# Tuning a nanobody against a UPF0125 protein

The target is CBR65_16870, a UPF0125 protein from Gammaproteobacteria. The site spans its N-terminal segment, a strand with the loop that follows it, and a nearby helix.

Target sequence: MADFDLITVEVAYALPHQQKIIELLVEPGTTALQAVERSGIVKIFPEIEITSARMGIFGQALGTKGLNPPDTYELHPGDRVEIYRPLKSDPKEARRKRAEKTKEADTGD

Starting nanobody (VHH): QVQLVETGGGLVQPGGSLRLSCTASGFTIAGLLNTWYRQAPGKQRELVAVIYADPTRTNYTDSVRGRFTISRDNTKNMVYLQMNSLKPEDTAVYYCNVNGPNSWGQGTQVTVSS

The predicted pose of the binder on its target:
């Protein structure tokens, strides 16, 4: 692996009664999001919305406490990207998001 | 269901050539890391060739560099290993893989012998 400039990482998705862990070879500079995409785990669990899924590494949510978000967090050897289950939509939150989008479109110059 | 099937192996004399093929079904290989491994009798499986997610980048173990060429055909969803100037030490079962060692096919036997 070292001769090929490759690192081993994992992508995991845990449900109450099931866990899937996929081991990957990736090159240095590969992001958490890229590893999730390449793993094929979304084909196994179509409920995962890759563009909005919450993810963590060793119990720490990406995009928090100074960690880069999934699309820019570069993986290290032995990292496990843990995909969190989707949250149920909140009607108030969905309405707020639509209002926010409309506001951006109205102000888009 | 994801499957990888290796073909193209056979018996060949030293100095000969073979082209191995890897057919992927159940997923698309474009933009993914693809590898060829080999395992000689009594030895551990070793990584032989890589085509990276960026397909302009390839790498090889030293013993095959300059003799073997990995390539990918996204339209056929296939990976190839062109093996030239074959030597008896290239005798092994060859396996393709995508993204690393999650599952293995049956492999294809390559035997280089007088």
């Amino acid at each position: 692996m070292a001769d090929f400039d490759l690192i081993t990482v994992e992508v995991a998705y845990a449900l109450p009664h099931q866990q899937k862990i996929i081991e990957l070879l990736v090159e240095p500079g590969t992001t958490a999001l890229q590893a999730v995409e390449r793993s094929g785990i979304v084909k196994i669990f179509p409920e995962i919305e890759i563009t909005s899924a919450r993810m963590g590494i060793f119990g720490q949510a990406l995009g928090t406490k100074g960690l880069n978000p999934p699309d820019t967090y570069e993986l290290h050897p032995g990292d496990r990207v843990e995909i969190y289950r989707p949250l149920k939509s909140d009607p108030k939150e969905a309405r707020r998001k639509r209002a926010e989008k409309t506001k951006e479109a109205d102000t888009g110059d | 269901q994801v499957q990888l099937v290796e073909t193209g192996g056979g018996l060949v004399q030293p100095g000969g050539s073979l082209r191995l093929s890897c057919t992927a079904s159940g997923f698309t290989i474009a933009g993914l890391l693809n590898t060829w491994y080999r395992q000689a009798p009594g030895k551990q499986r070793e990584l032989v060739a890589v085509i990276y997610a960026d397909p302009t980048r390839t790498n090889y173990t030293d013993s095959v560099r300059g003799r073997f060429t990995i390539s990918r055909d996204n339209t056929k969803n296939m990976v190839y290993l062109q093996m030239n100037s074959l030597k008896p030490e290239d005798t092994a079962v060859y396996y393709c893989n995508v993204n690393g060692p999650n599952s293995w096919g049956q492999g294809t036997q390559v035997t280089v012998s007088s």

Numbering runs sequentially along each chain, without an antibody scheme. All structures and binding outcomes here are computed, and none has been measured.

At the start, the binder's Leu47, Val50, Asn59 and Thr61 gather around target Phe4, while its Leu33, Val50 and Tyr52 meet target Leu6. Binder Arg57 forms a salt bridge with target Glu27, and CDR3 lies along the strand carrying target Glu23 and Leu25. Each round is compared with the reference, the best design so far.

## CDR2 beside target Glu27

Round 1. How would you describe the impact of A53I, in CDR2, on binding?

Prediction: positive, most likely. Ala53 only grazes target Glu27 and Arg38, whereas Ile53 hydrogen-bonds to Glu27 through its backbone. The larger, branched side chain may settle the loop against the target. Although binder Asn102 loses its hydrogen bond to the target's Glu23 backbone, this design becomes the reference.

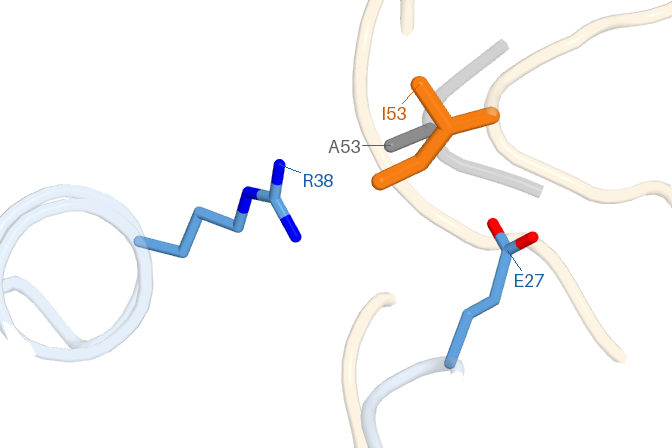
A53I near target Glu27 and Arg38, with the old side chain gray, the new one orange and target residues blue. These views use one predicted model apiece and draw its polar contacts as dashes; only those that persist from model to model count as bonds in the text.

Round 2. Good or bad for binding: V50I with I53M, both in CDR2?

Prediction: very bad. In the reference, Val50 rests against target Phe4 and Leu6, and Ile53 bonds to Glu27. The variant cannot be placed reliably on the target. Both substitutions keep the side chains hydrophobic while changing their shape, and this round cannot separate their effects.

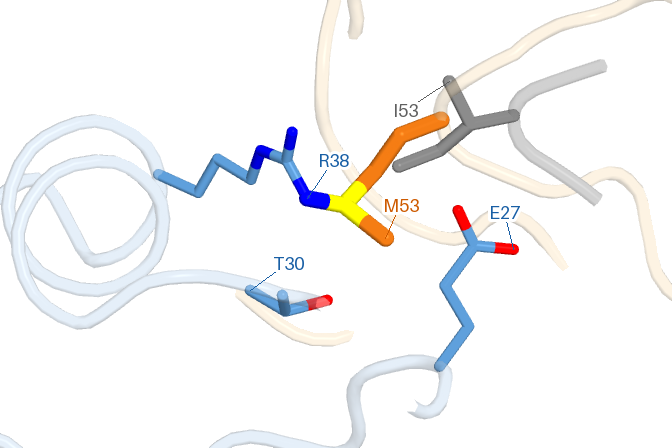
I53M with target Glu27, Thr30 and Arg38.

Round 3. Does I53S make a better binder, a worse one or an equivalent one?

Prediction: a worse binder. Ser53 keeps the backbone bond to target Glu27 and adds another through its hydroxyl, and binder Leu33 reaches target Leu25. However, binder Thr61 leaves target Phe4, and binder Asn99 loses its bond to the target's Arg38 backbone. An extra hydrogen bond apparently does not repay the loss of isoleucine's bulk.

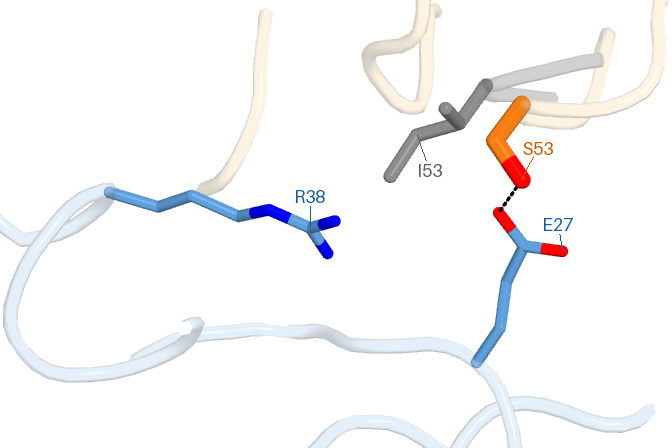
I53S beside target Glu27 and Arg38.

Round 4. How would I53G change the binder's engagement with the target?

Prediction: it weakens engagement greatly. The bond to target Glu27 disappears, and Gly53 holds no consistent contact. Glycine has the backbone atoms to make that bond, so the side chain probably helps position them. Ile53 stays.

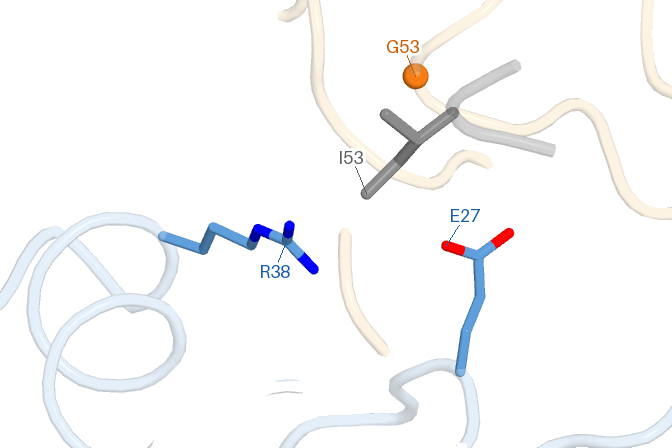
I53G with target Glu27 and Arg38.

## Around target Phe4 and Leu6

Round 5. What impact do L33I in CDR1 and G100R in CDR3 have on binding?

Prediction: strongly negative, most likely. Leu33 sits against target Leu6, and Gly100 brushes Leu25; with both replaced, no dependable pose emerges. Moving a branch closer to the backbone could spoil the fit, as could introducing a long, charged side chain.

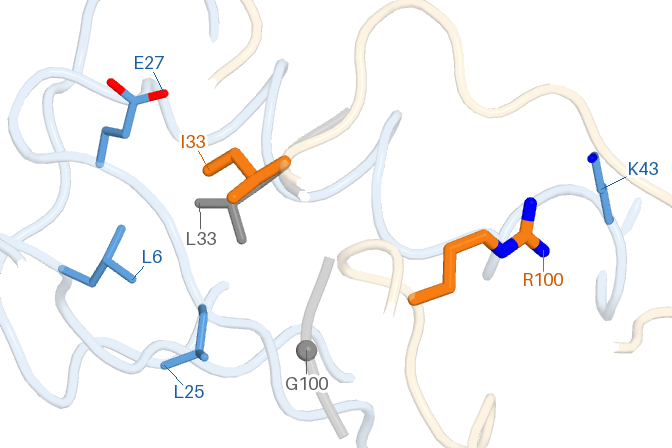
L33I and G100R laid onto the earlier pose, with target Leu6, Leu25, Glu27 and Lys43.

Round 6. Is V50I alone good or bad for binding?

Prediction: very bad. Val50 nestles against target Phe4 and Leu6, yet a single added carbon leaves the complex without a trustworthy arrangement. The space seems too tight for isoleucine. This substitution is enough to account for round 2, so the effect of Met53 remains unknown.

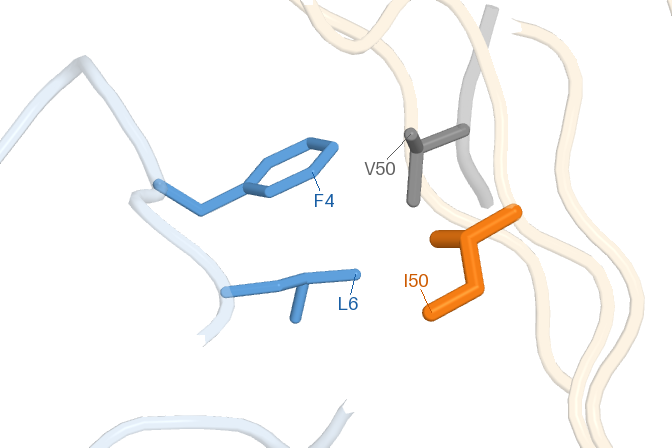
V50I next to target Phe4 and Leu6.

Round 7. Evaluate Y52S with R57A, both in CDR2: better binder, worse binder, or equivalent?

Prediction: a far worse binder. Tyr52 hydrogen-bonds to the target's Phe4 backbone and lies against Leu6 and Glu27, while Arg57 pairs with Glu27's negative charge. Serine lacks the reach and alanine the charge for those roles. The variant finds no reliable pose, though each substitution's share is unclear.

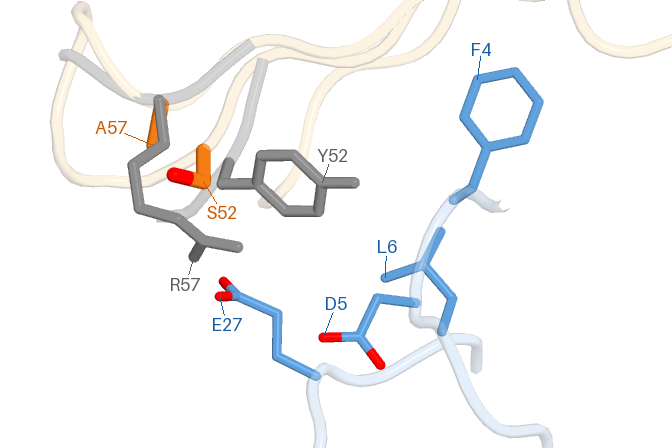
Y52S and R57A laid onto the earlier pose, with target Phe4, Asp5, Leu6 and Glu27.

Round 8. How would N59W, in CDR2, change engagement?

Prediction: it weakens engagement sharply. Asn59 offers a hydrogen bond to the target's Asp3 backbone while touching Phe4. With tryptophan, the binder's placement becomes uncertain, plausibly because a large ring cannot reproduce the small amide's bond in that space.

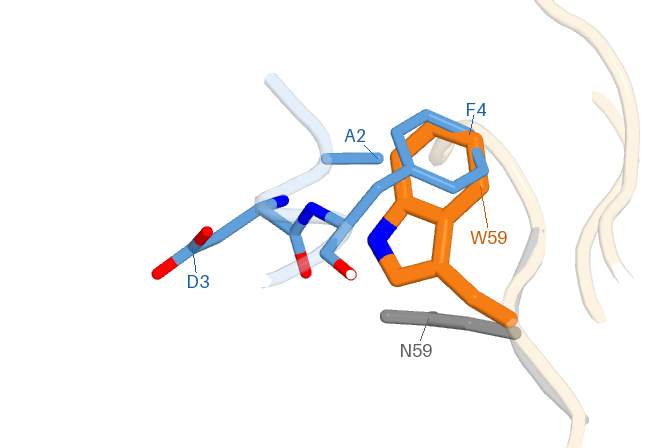
N59W laid onto the earlier pose, with target Ala2, Asp3 and Phe4.

## CDR3 at the strand and CDR2 at the N-terminus

Round 9. How would you describe the impact of G100I, in CDR3?

Prediction: negative, most likely. Gly100 skims target Leu25, and Ile100 merely skims Arg38 instead. Next door, binder Asn99 loses its bond to the target's Arg38 backbone. The added bulk seems to disturb the loop while burying little.

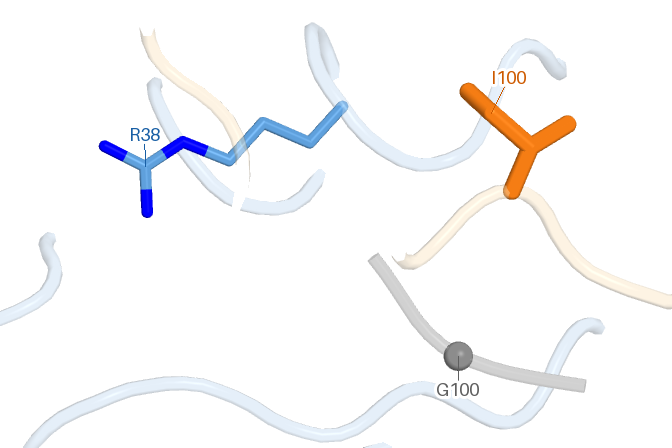
G100I near target Arg38, with the old binder laid onto the new pose.

Round 10. Good or bad for binding: N99L with N102L, both in CDR3?

Prediction: very bad. Asn99 bonds backbone to backbone with target Leu25 and also bonds to the Arg38 backbone; Asn102 lightly touches target Ile22, Glu23 and Leu24. The double leucine variant has no convincing pose. Losing Asn99's amide is a plausible cause, but neither substitution is tested alone.

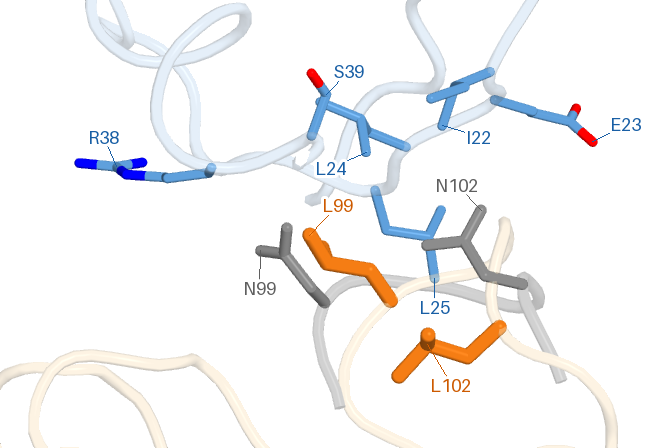
N99L and N102L laid onto the earlier pose, with target Ile22 to Leu25, Arg38 and Ser39.

Round 11. Does Y52D, in CDR2, give a better, worse or equivalent binder?

Prediction: a far worse binder. Tyr52 spans target Phe4, Leu6 and Glu27, and with aspartate the binder no longer docks convincingly. The short side chain probably cannot cover that distance, and it brings negative charge toward an already acidic surface.

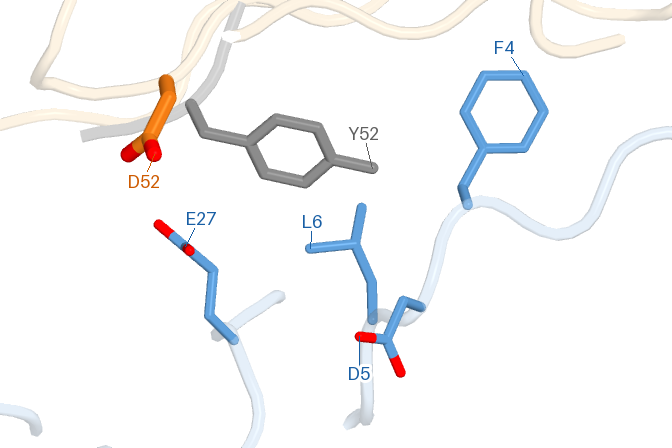
Y52D laid onto the earlier pose, with target Phe4, Asp5, Leu6 and Glu27.

Round 12. How would G100D, in CDR3, change engagement?

Prediction: it weakens engagement. Position 100 trades a faint contact with target Leu25 for faint ones with Ile22 and Glu23. Binder Pro101 gains packing on target Glu23 and Leu24, and binder Leu33 on Leu25, but Asn99 loses its backbone pairing with Leu25. Since isoleucine also costs Asn99 a bond, glycine may allow the loop shape that its neighbor needs.

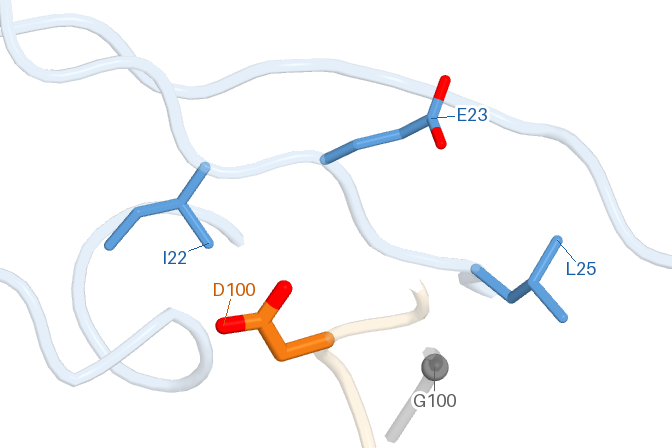
G100D with target Ile22, Glu23 and Leu25.

Round 13. What impact does Y52H, in CDR2, have on binding?

Prediction: strongly negative, most likely. Histidine keeps an aromatic ring and can form hydrogen bonds, yet no reliable pose results. It is shorter than tyrosine, which suggests that reaching the target's Phe4 backbone while covering Leu6 takes tyrosine's full length and shape.

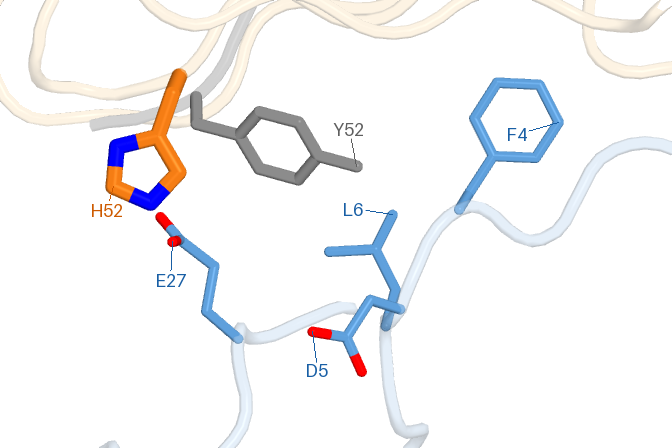
Y52H laid onto the earlier pose, with target Phe4, Asp5, Leu6 and Glu27.

Round 14. Good or bad for binding: Y52K with N59W, both in CDR2?

Prediction: very bad. These replace the residues that bond to the target backbone at Phe4 and Asp3, and the complex cannot be modelled with confidence. N59W does this by itself, so all we learn about lysine is that it offers no rescue.

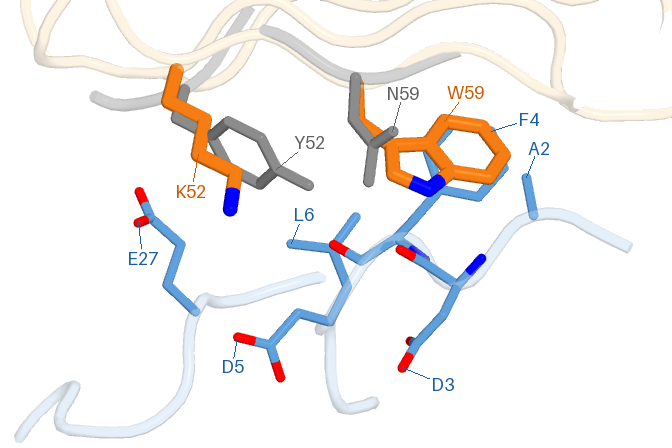
Y52K and N59W laid onto the earlier pose, with target Ala2 to Leu6 and Glu27.

## The loops near target Arg38 and Phe4

Round 15. Evaluate F27I with L32N, both in CDR1: better, worse, or equivalent?

Prediction: a better binder. Binder position 27 has no lasting target contact before or after, and Asn32 only brushes target Arg38, where Leu32 packed against it. The gains lie elsewhere: binder Leu33 now packs against target Leu25 and Glu27, and binder Ile53 against Glu27. CDR1 may be settling differently, though neither substitution can take the credit alone. Both enter the reference.

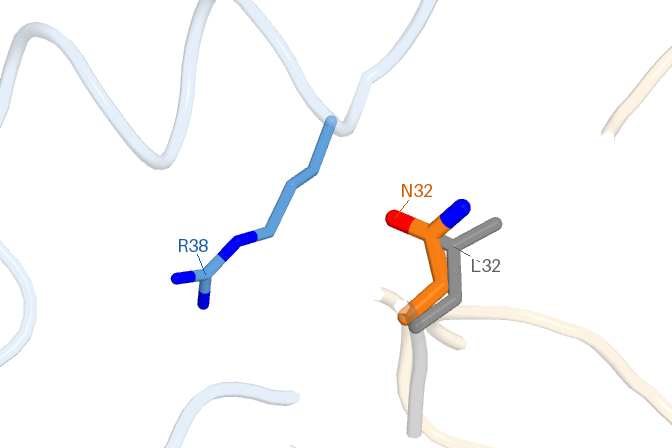
L32N beside target Arg38.

Round 16. How would P101L, in CDR3, change engagement?

Prediction: it strengthens engagement. In the reference, Pro101 hardly touches target Glu23, whereas Leu101 packs against Ser39 in the helix. Leucine's longer side chain and freer backbone probably let it reach that surface. Binder Asn102 gives up its packing on target Ile22, but Leu101 joins the reference.

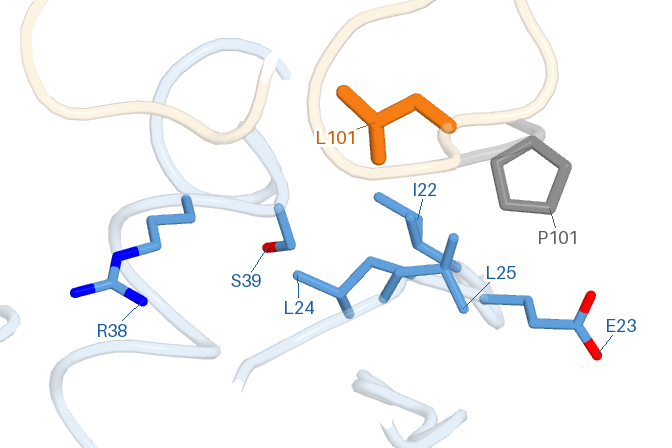
P101L with target Ile22 to Leu25, Arg38 and Ser39.

Round 17. How would you describe the impact of G31P, in CDR1?

Prediction: strongly negative, most likely. Gly31 grazes target Arg38, and Pro31 keeps no regular contact. So small a loss hardly explains the result; proline's rigid backbone may distort the loop.

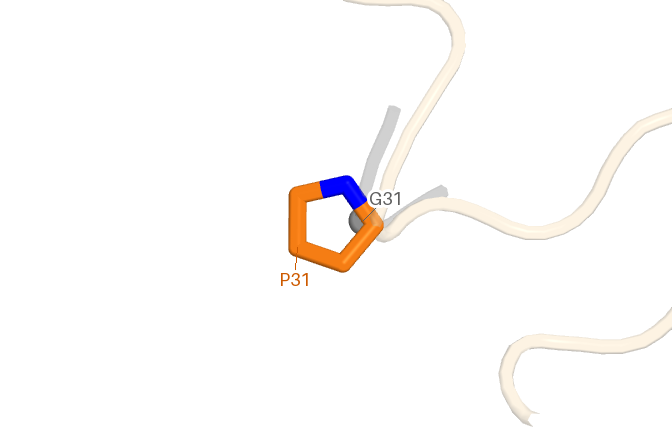
G31P, with no target residue close enough to be drawn.

Round 18. Is N59F, in CDR2, good or bad for binding?

Prediction: very bad. A phenyl ring might seem a natural partner for target Phe4, but it cannot make Asn59's bond to the Asp3 backbone, and no credible pose appears. As with tryptophan, crowding and the lost amide could both contribute.

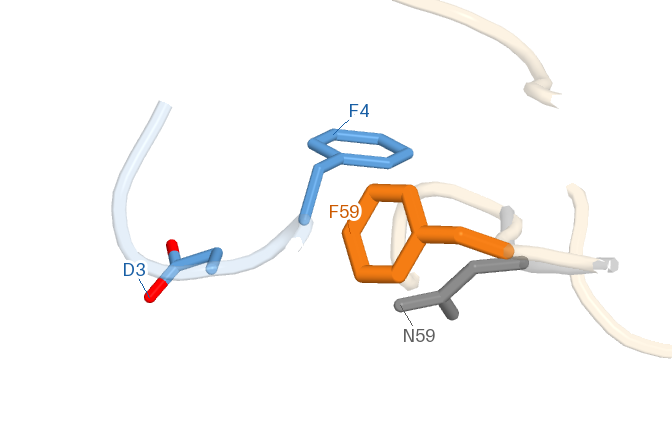
N59F laid onto the earlier pose, with target Asp3 and Phe4.

Round 19. Do Y52R and I53R, both in CDR2, give a better, worse or equivalent binder?

Prediction: a far worse binder. Tyr52 bridges target Phe4, Leu6 and Glu27, and Ile53 now rests against Glu27 and Arg38. With arginines, the binder has no dependable placement. Attraction to Glu27 apparently cannot replace the fit, and target Arg38 may repel the added charge, though the substitutions are not tested separately.

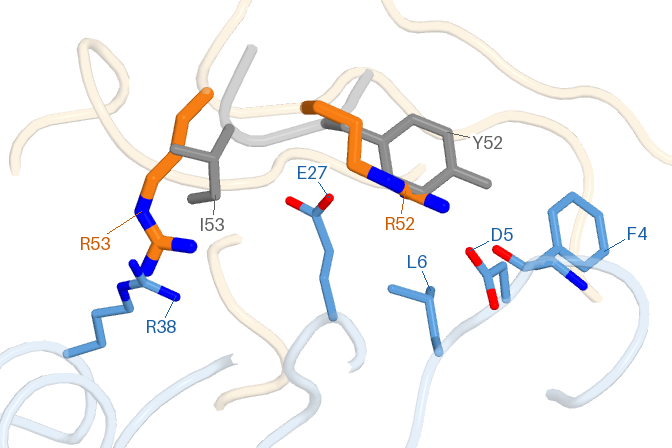
Y52R and I53R laid onto the earlier pose, with target Phe4, Asp5, Leu6, Glu27 and Arg38.

## What this target wants

The best design comes from round 16 and carries F27I, L32N, A53I and P101L. It is predicted to bind far better than the starting nanobody, with a confidently modelled interface.

Final sequence: QVQLVETGGGLVQPGGSLRLSCTASGITIAGNLNTWYRQAPGKQRELVAVIYIDPTRTNYTDSVRGRFTISRDNTKNMVYLQMNSLKPEDTAVYYCNVNGLNSWGQGTQVTVSS

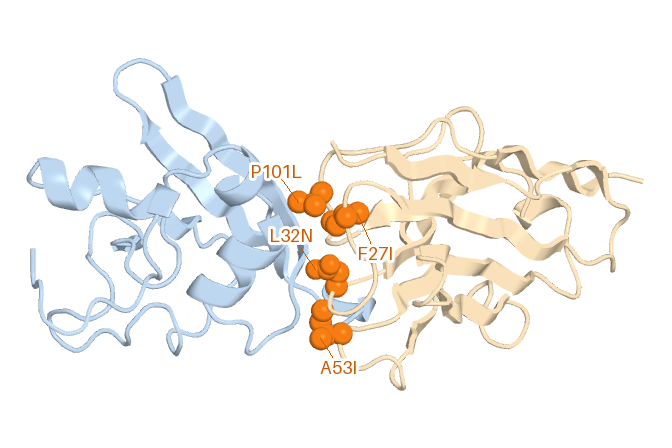
The final complex, with the target pale blue, the binder pale orange and side chains that differ from the start as orange spheres.

The predictions favor a snug, largely hydrophobic cradle for target Phe4 and Leu6, built from binder Leu33, Leu47, Val50, Tyr52 and Thr61. They also favor precise hydrogen bonds to the target's backbone: from tyrosine at binder position 52 to Phe4, a small amide at 59 to Asp3, and Asn99 to Leu25 and Arg38. Arg57 supplies the salt bridge to target Glu27, although it is never changed alone.

Hydrophobic bulk is favored at binder position 53, where isoleucine meets target Glu27 and Arg38, and at 101, where leucine reaches Ser39. Ile27 and Asn32 are supported only as a pair.

The predictions argue against enlarging Val50, replacing Tyr52, shrinking Ile53 or putting an aromatic ring at 59. They also favor leaving binder Gly31 and Gly100 in place, probably for the loop shapes they permit.